# Reading a binder's grip on a bacterial tyrosine phosphatase

What does this target offer a small protein that has to hold on to it? It is a bacterial protein-tyrosine-phosphatase, an enzyme of the family that removes phosphate groups from tyrosine side chains, and the sequence used here may be one domain of a longer protein.

Target sequence: MTEKKHRILFVCMGNICRSPTAEGLLIEKVNAENTSLKYEIDSCGTHDYHLGHPPDARSQEAAAQRGIDLSDLRSRKIRSSDFEYFDLILVMDNLNRENLMHLCPDDHKYKIKLMLDYLPGHSLDEVPDPYYGGDRGFEEVLDILEEAIEALYEDLC

The binder is a minibinder of 74 residues.

Starting binder sequence: NFEREFAMRLLEKKERQALAIIEGSPNAEEFRARLEALVEKYERLIEEQRESYEKIYFEIEEDFHEFAREVNAN

Predicted complex (target, then binder):
């Protein structure tokens, strides 16, 4: 019998900054822990503005400085089949959640959670849009996602 | 209509994010006036136009990101 996998989907609006960064961070975490066979990890967007594009160059640069290679990731839009296929669907902000709750069948809505629900003591409750963070916006996103991904991984074990 | 309500909530969020970065600018009054004009533009487009809401969402994202870039540069 095959071992049960954790099927995890990260979601933001455009799938070029926050959600691919979260995907890359969890991939690196499971590889470092030698647990990759227990996980299936993907990301997508609520909209298709950038369909088929790699992550934003600034997100890629910030991740690369930490040894995380995002260059092979490509944006895609959420599909109706994703709600059944994935066990956990992690959205970056409340607008992402509202969009997915509108699309998601009722019996799968329990899978949708805010990424920062894994950091309940944090001053922020959403992963910020890096465009508004000035010089350090993309680094701040990396910082908060690293912390949230560590907490997520510990919870899944 | 979910799409119209979502467009308005997106616009409101972008306005709040923009106001937060304007507060640190030496040109805050000028940027606030420009922000008010930008919000009024999209309020009108959401209310009057029958165009695709996906196009409206995209244009909101692009214009507000450009605005944020300008504020952060000055």
């Amino acid at each position: 019998m095959t071992e049960k996998k954790h099927r995890i989907l990260f979601v933001c609006m455009g799938n070029i900054c926050r959600s691919p960064t979260a995907e890359g961070l969890l991939i690196e975490k499971v590889n470092a822990e030698n647990t990759s066979l227990k996980y299936e990890i993907d990301s997508c967007g609520t909209h298709d503005y950038h369909l088929g594009h790699p992550p934003d160059a600034r997100s890629q640069e910030a991740a690369a400085q930490r040894g995380i290679d995002l260059s092979d990731l490509r944006s895609r839009k959420i599909r109706s089949s994703d709600f059944e296929y994935f066990d956990l669907i992690l959205v970056m902000d409340n607008l992402n959640r509202e969009n997915l709750m509108h699309l998601c069948p009722d019996d799968h809505k329990y899978k949708i959670k805010l990424m920062l629900d894994y950091l309940p003591g944090h001053s922020l409750d959403e992963v910020p849009d890096p465009y508004y963070g000035g010089d350090r916006g993309f680094e701040e996103v990396l910082d908060i996602l690293e912390e949230a991904i560590e907490a997520l991984y510990e919870d899944l074990c | 209509n979910f799409e119209r309500e979502f467009a308005m909530r997106l616009l409101e969020k972008k306005e709040r994010q923009a106001l937060a970065i304007i507060e640190g600018s030496p040109n805050a009054e000028e940027f606030r006036a420009r922000l008010e004009a930008l919000v009024e533009k999209y309020e009108r487009l959401i209310e009057e136009q029958r165009e695709s809401y996906e196009k409206i969402y995209f244009e909101i994202e692009e214009d507000f990101h450009e605005f944020a870039r300008e504020v952060n540069a000055n």

Where does the binder sit? The target's site mixes loops and helices. Met13, His47, Tyr49, Asp93, Glu126 and Asp129 lie in loops, along with Gly134, while Leu95, Glu98, His102, Tyr131 and Tyr132 lie in helices. It is a surface of greasy and aromatic patches ringed by acidic groups. The binder meets it with helix 1 and helix 3. Every structure and every ranking below comes from computation, and no experiment stands behind any of them, so whether any of these designs really binds is unknown.

At each step, one or more edits are made to the best design so far, called the parent sequence. The new version replaces it only if it ranks higher.

## The Leu95 patch and the tyrosine pair

What happens when a ring gives way to a flexible chain near the start of helix 1, by the edit F6M? The variant ranks about level with the parent sequence, which stays as it is. The binder's Phe6 touches the target's His47 and Leu95; Met6 keeps Leu95 and swaps His47 for Glu98. Nearby, the binder's Glu54 picks up contact with His47. Both side chains are large and nonpolar, which probably explains why the exchange costs so little.

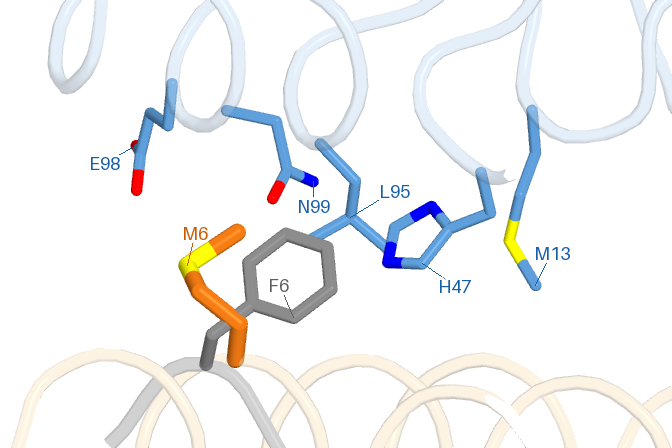
Close-up of F6M beside the target's Met13, His47, Leu95, Glu98 and Asn99, with the old side chain gray, the new one orange and the target blue. Dashes in these pictures mark polar contacts in a single prediction; some don't hold up in repeat predictions, and the text doesn't count them.

Can a purely greasy side chain stand in for histidine in helix 3, by the edit H65L? This one ranks lower, and the parent sequence is kept. The binder's His65 hydrogen-bonds to the target's Asp129 and also lies against Asp129, Tyr131 and Tyr132. Leu65 keeps only Tyr131. Leucine's side chain cannot form a hydrogen bond, so the loss at Asp129 is a likely part of the cost.

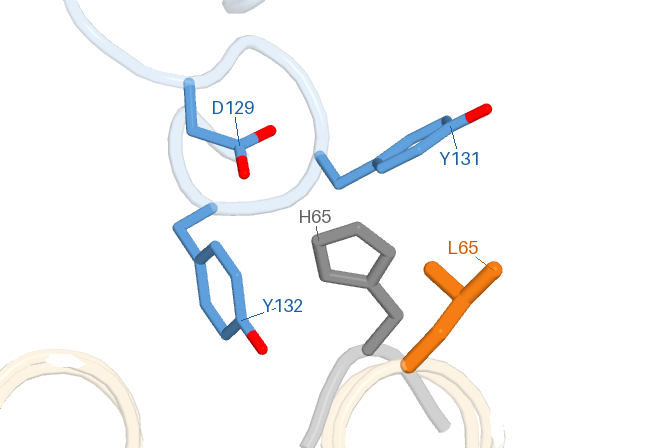
Close-up of H65L with the target's Asp129, Tyr131 and Tyr132.

What if two positions late in helix 3 change together, by R69E + N72F? The pair ranks higher and becomes the new parent sequence. The binder's Arg69 has no lasting contact with the target, whereas Glu69 forms a salt bridge with Arg58 and touches Tyr131. Asn72 meets only Gly134; Phe72 covers Tyr132 as well. Opposite charge at one position and an aromatic ring at the other both look suited to their surroundings, though the step cannot say how much each contributes.

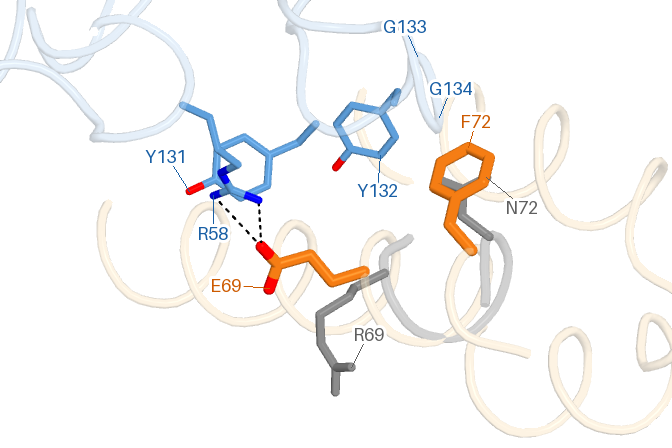
Close-up of R69E + N72F with the target's Arg58, Tyr131, Tyr132, Gly133 and Gly134.

## The His102 end and the His47 loop

Does a bigger ring at the tip of helix 1 help, when a charge is removed from helix 3 in the same step, by F2W + E61N? The variant ranks far lower, and the parent sequence stands. In the parent, the binder's Phe2 rests on the target's His102, while Glu61 touches Met13 and Tyr49 and sits near the like-charged Asp129. The model finds no placement for the variant that can be trusted, so its contacts cannot explain the fall, nor can the blame be divided.

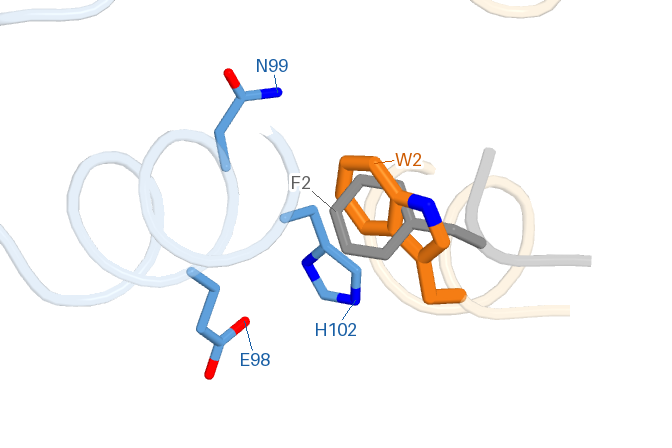
Close-up of F2W with the target's Glu98, Asn99 and His102.

And if the same tip takes a branched, ringless side chain, with two more changes in helix 3, by F2I + F58Q + A68I? Again the result ranks far lower and is not carried forward. The parent's Phe2 meets His102, its Phe58 lies on the target's Tyr49, and its Ala68 fits against Tyr132. The variant has no reliable pose to compare. Putting polar glutamine where an aromatic ring meets Tyr49 may hurt, but three edits arrive together and none can be singled out.

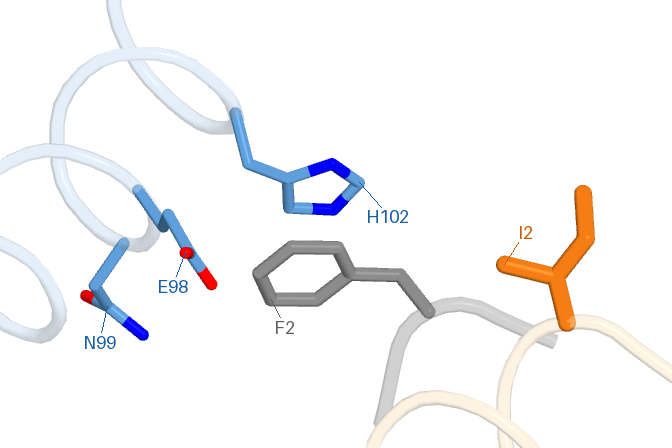
Close-up of F2I, laid onto the earlier design's pose, with the target's Glu98, Asn99 and His102.

What do three modest polar changes do, one at the chain's start, one in helix 1 and one in helix 3, by N1S + Q17N + Y57Q? This version ranks higher, and all three edits pass into the parent sequence. Residue 1 has no steady contact either before or after. Asn17 still lies against the target's Tyr132, as Gln17 did. Gln57 stays on His47 and adds a hydrogen bond to it, and the binder's Glu54 gains a salt bridge with Lys77. The new polar contacts plausibly help, but the three edits are not separated.

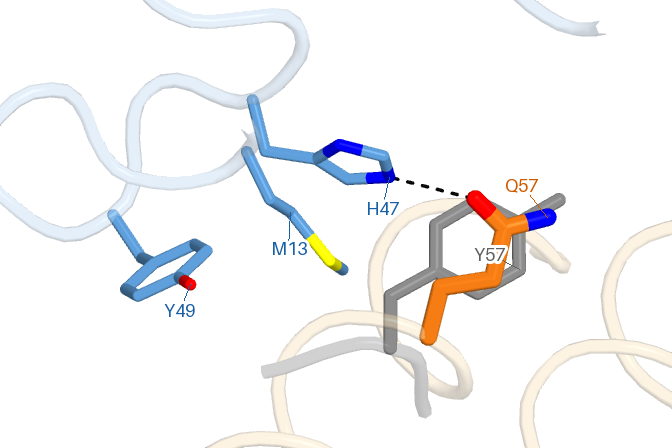
Close-up of Y57Q with the target's Met13, His47 and Tyr49.

## Met13, Tyr132 and Gly134

How much greasy bulk can be trimmed, once in helix 1 and once near the end of helix 3, by L10V + F72A? The variant ranks far lower, so the parent sequence remains. The binder's Leu10 spans the target's Met13 and Leu95, and the smaller Val10 reaches only Leu95. Phe72 covers Tyr132 and Gly134, while Ala72 keeps no steady contact. Lost nonpolar surface is a fair inference for the drop, with the two shares unknown.

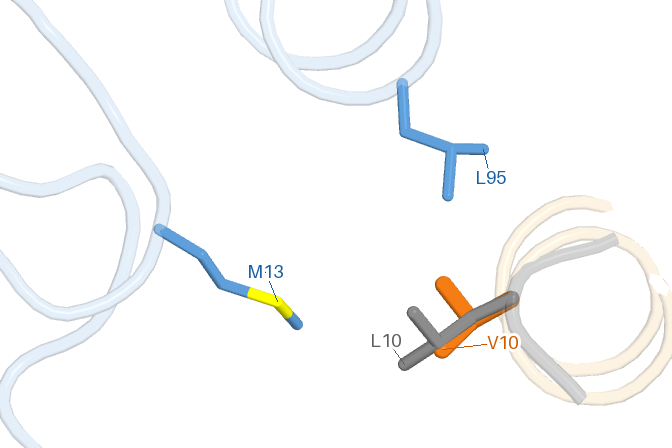
Close-up of L10V with the target's Met13 and Leu95.

What if helix 3 gains two tyrosines and gives up a ring further along, by F64Y + H65Y + F72V? It ranks far lower and is set aside. In the parent sequence, Phe64 only grazes the target's Tyr132, His65 holds Asp129 by a hydrogen bond and touches both tyrosines, and Phe72 covers Tyr132 and Gly134. No dependable pose emerges for the variant. The contacts therefore leave the result unexplained, and the edits cannot be told apart.

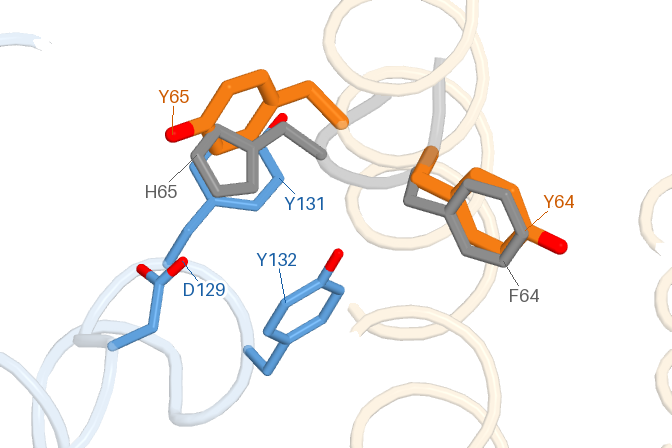
Close-up of F64Y + H65Y with the target's Asp129, Tyr131 and Tyr132.

Is there room for one small hydroxyl in helix 3, by the single edit A68S? The variant is predicted to bind much more weakly, and the parent sequence is retained. Yet the binder's Ser68 still touches the target's Tyr132, and its side chain even gains a hydrogen bond to the backbone of Tyr131. Meanwhile the whole pose shifts, and the binder's His65 loses its contact with Tyr132. One added hydrogen bond evidently does not guarantee a better ranking; the contacts only partly account for so large a fall.

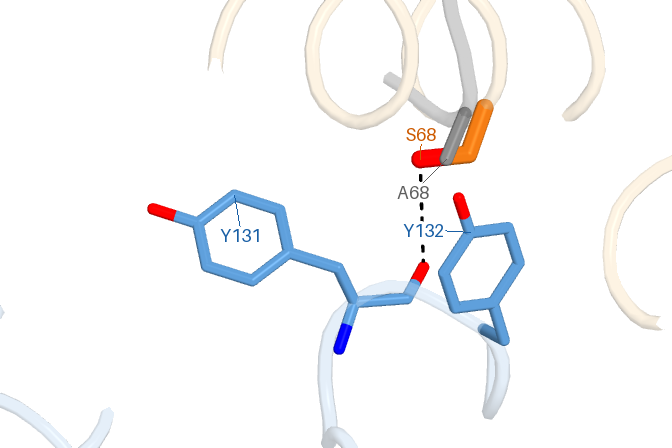
Close-up of A68S with the target's Tyr131 and Tyr132.

Near the end of helix 3, does any greasy side chain do, or does the ring matter, by the edit F72L alone? Leucine ranks lower, and phenylalanine stays in the parent sequence. Leu72 keeps its contact with the target's Tyr132 but loses Gly134. Leucine is nonpolar but not aromatic, so the ring itself probably adds something here.

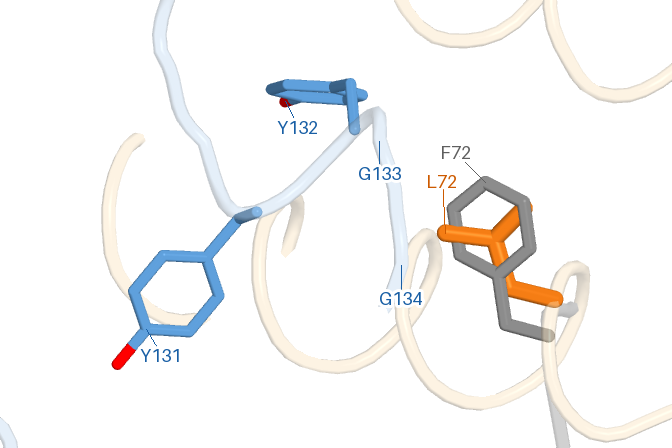
Close-up of F72L with the target's Tyr131, Tyr132, Gly133 and Gly134.

## From Leu95 to Lys77

What does a hydroxyl on the ring do in helix 1, when a charge also leaves helix 3, by F6Y + E54S? The variant ranks far lower and is not kept. In the parent, the binder's Phe6 touches the target's Leu95 and Asn99, and Glu54 pairs with Lys77 despite the like charge of Asp48 close by. In the variant the pose shifts, and neither Tyr6 nor Ser54 has a steady contact. Uncharged serine cannot form that salt bridge, which may contribute, but the two edits remain entangled.

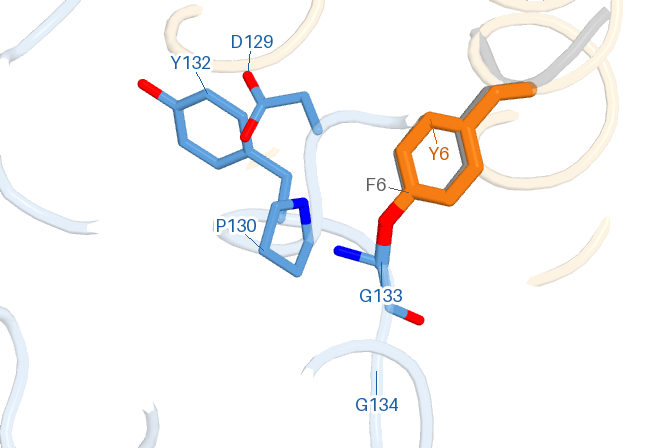
Close-up of F6Y, with the old binder laid onto the new pose, and the target's Asp129, Pro130, Tyr132, Gly133 and Gly134.

Does the same tyrosine fare differently with a large ring added further along helix 1, by F6Y + A18F? This too ranks far lower, and the parent sequence is unchanged. The parent's Phe6 lies on Leu95 and Asn99, while its small Ala18 just brushes the target's Tyr132. The variant yields no pose firm enough to read. Phe18 is much bulkier than alanine and may not fit, but the tyrosine is an equally open suspect.

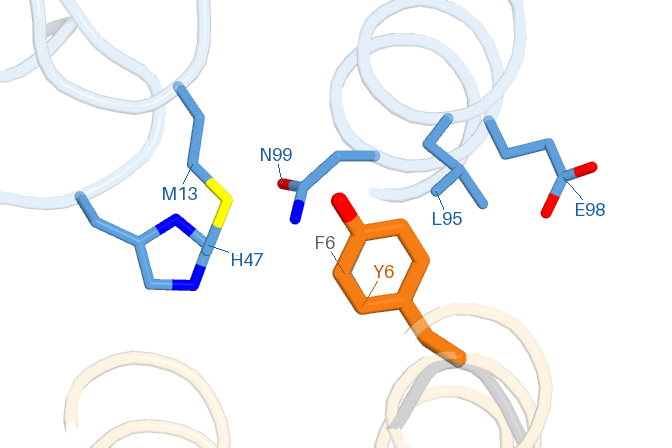
Close-up of F6Y, laid onto the earlier design's pose, with the target's Met13, His47, Leu95, Glu98 and Asn99.

What if three contact positions along helix 3 change at once, by E61S + E69D + F72M? The triple ranks far lower and goes no further. The parent's Glu61 touches the target's Met13, its Glu69 pairs with Arg58, and its Phe72 covers Tyr132 and Gly134. Afterwards Ser61 has only faint contact with Arg97 and Asp117, Asp69 sits near the like-charged Glu98, and Met72 holds nothing steadily. Losing the pairing with Arg58 probably matters, but the step does not isolate it.

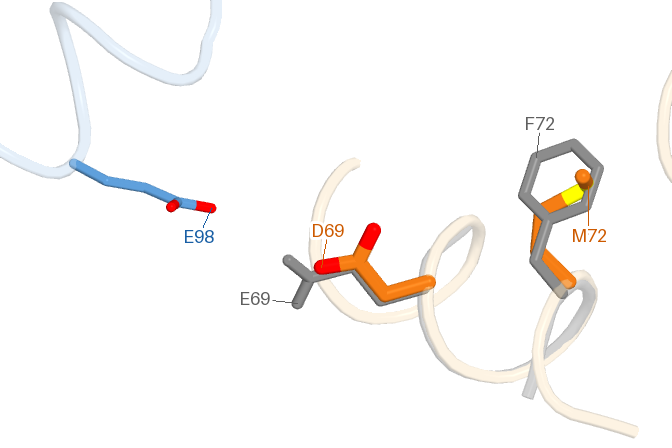
Close-up of E69D + F72M, with the old binder laid onto the new pose, and the target's Glu98.

## The ground beside Met13 and Asp129

The binder's Glu61 faces an acidic neighbor, so is a positive charge the remedy, by the edit E61K? The variant ranks far lower, and glutamate stays. In the parent sequence, Glu61 touches the target's Met13 with the like-charged Asp129 close by. On charge alone, lysine ought to suit Asp129 better, yet the model gives no convincing pose. The contacts do not explain why, and the result warns against designing from a single nearby charge.

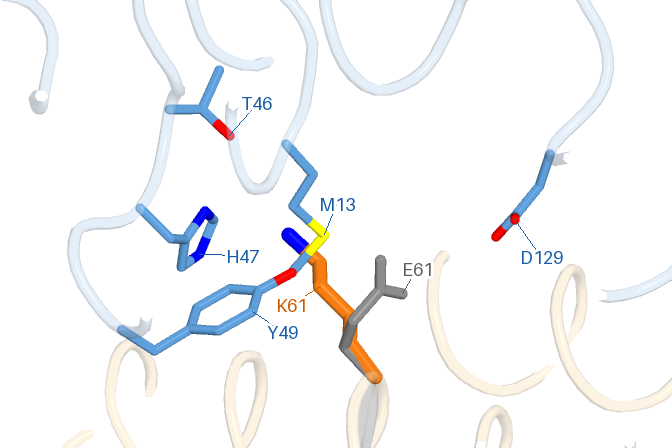
Close-up of E61K, laid onto the earlier design's pose, with the target's Met13, Thr46, His47, Tyr49 and Asp129.

What happens with a tyrosine at the tip of helix 1, an arginine further along it and a glycine in helix 3, by F2Y + L10R + E69G? The combination ranks far lower, and the parent sequence holds. There, Phe2 lies on the target's His102, Leu10 on Met13 and Leu95, and Glu69 pairs with Arg58. The variant's own contacts cannot be read with confidence. A charged arginine is a poor match for the nonpolar Met13 and Leu95, a possible cause among three.

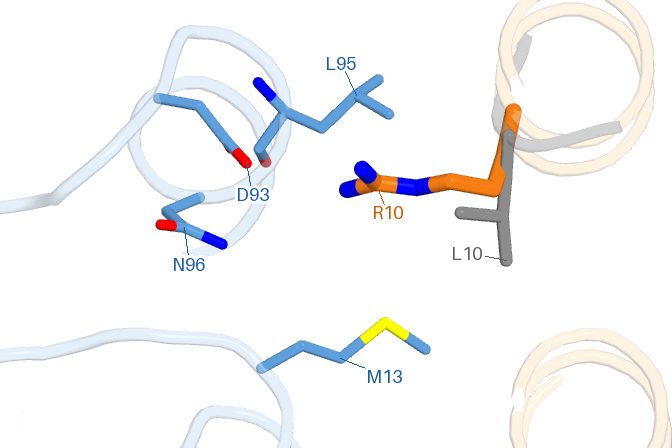
Close-up of L10R, laid onto the earlier design's pose, with the target's Met13, Asp93, Leu95 and Asn96.

Can a smaller, more polar ring serve near the end of helix 3, when a glycine enters helix 1, by E5G + F72H? It ranks far lower and is dropped. The binder's Glu5 makes no steady contact in the parent sequence, while Phe72 covers the target's Tyr132 and Gly134. With no trustworthy pose for the variant, the fall cannot be assigned to either edit from this step.

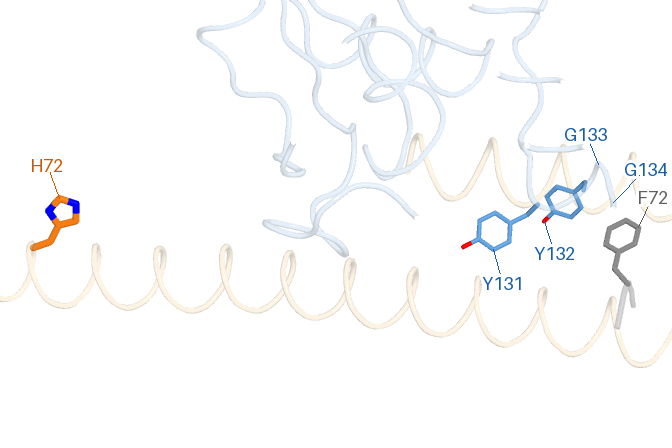
Close-up of F72H, laid onto the earlier design's pose, with the target's Tyr131, Tyr132, Gly133 and Gly134.

## The Tyr132 face and the Tyr49 loop

Is a salt bridge worth giving up for a ring, in the middle of helix 1, by the edit K14H? The variant ranks higher and becomes the parent sequence. The binder's Lys14 pairs with the target's Asp129 and touches Tyr132. His14 gives up the salt bridge, stays against Tyr132 and hydrogen-bonds to it. Histidine is both aromatic and polar, which likely suits a tyrosine. Around it, Phe2 gains contact with Asn99 and Glu54 with Tyr49, though His65 lets go of Tyr132.

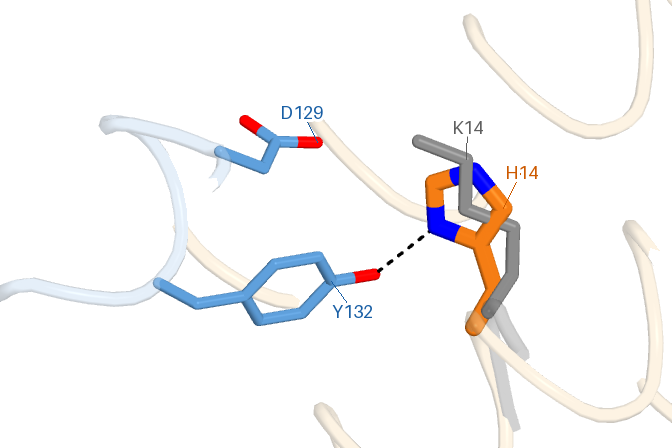
Close-up of K14H with the target's Asp129 and Tyr132.

What do two trims in helix 3 do, by Y53F + K55A? The ranking barely moves, and the parent sequence is kept. Residue 53 has no steady contact with the target in either form. Residue 55 hydrogen-bonds to Tyr49 through its backbone, and Ala55 does so just as Lys55 does. A contact made by the backbone need not depend on the side chain, which probably explains the tie.

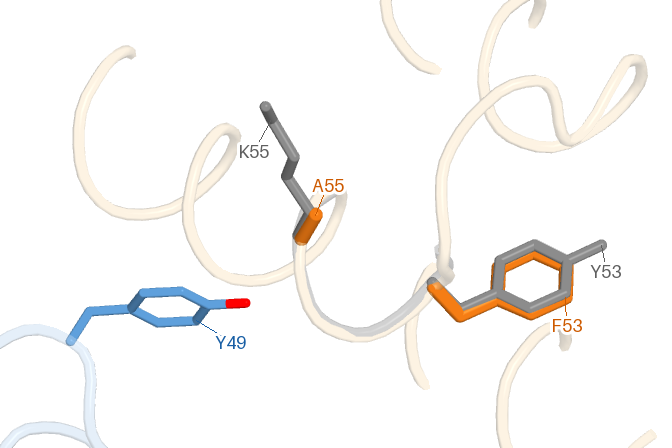
Close-up of Y53F + K55A with the target's Tyr49.

Can a residue that touches nothing still matter, by the edit E5G alone in helix 1? The variant is predicted to bind far more weakly, and Glu5 stays. Neither Glu5 nor Gly5 has a steady contact with the target. The losses appear elsewhere: the binder's Glu54 and Lys55 lose their backbone hydrogen bonds to Tyr49, and Glu54 no longer lies against it. Glycine is flexible and tends to weaken helices, so a disturbed scaffold is a reasonable inference.

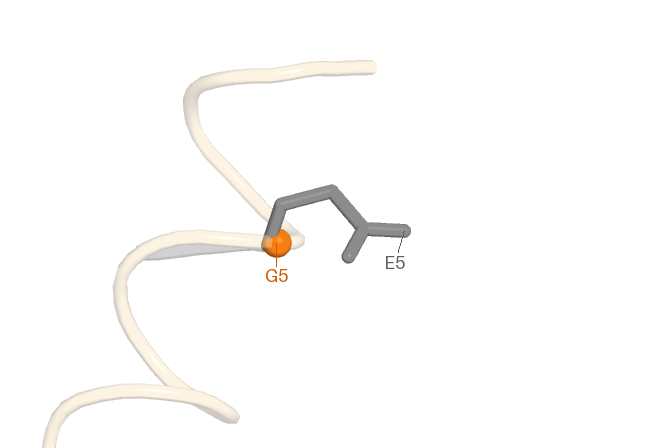
Close-up of E5G, with the old binder laid onto the new pose and no target residue close enough to be drawn.

The best design overall is therefore the parent sequence that carries K14H. It differs from the start by N1S, K14H, Q17N, Y57Q, R69E and N72F, and ranks far higher, with a confidently predicted interface.

Final binder sequence: SFEREFAMRLLEKHERNALAIIEGSPNAEEFRARLEALVEKYERLIEEQRESYEKIQFEIEEDFHEFAEEVFAN

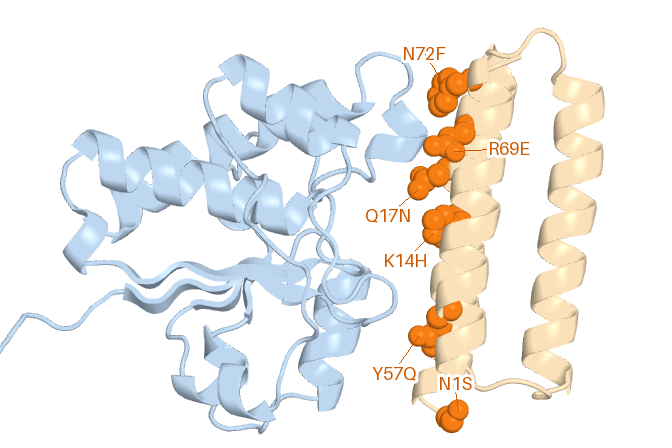
The whole final complex, with the target pale blue, the binder pale orange, and the side chains that differ from the start shown as orange spheres.

## What this target wants from a binder

Which positions carry the interface? On helix 1, the predictions favor large nonpolar side chains facing the target's Leu95 and its surroundings. Phe2 and Leu10 are kept throughout, although their replacements were only tried in company. At position 6, methionine serves about as well as phenylalanine, while tyrosine appears only in variants that fall far, never alone. Arg9 pairs with Glu98, and Lys13 with Asp93 and Glu126; neither was edited, so their worth is untested. At position 14, facing Tyr132, histidine is preferred to lysine.

On helix 3, what does each place need? Position 72 favors phenylalanine against Tyr132 and Gly134: leucine alone is worse, and alanine, valine, methionine and histidine all appear in poorer combinations. Position 69 seems to want glutamate for Arg58, though it was never tested alone. Position 65 favors histidine over leucine at Asp129, and position 68 favors small, nonpolar alanine over serine. Glutamine at position 57 and glutamate at 54 offer polar partners to His47 and Lys77, with their separate value unproven. Position 61 favors glutamate over lysine, for reasons the contacts do not show.

And what is best avoided? The predictions speak against glycine at position 5, even though that residue touches nothing. They also speak against trusting one attractive contact, since Ser68 gains a hydrogen bond and still ranks far lower. On this evidence, a good edit suits its neighbors in charge, size and polarity while leaving the rest of the pose undisturbed.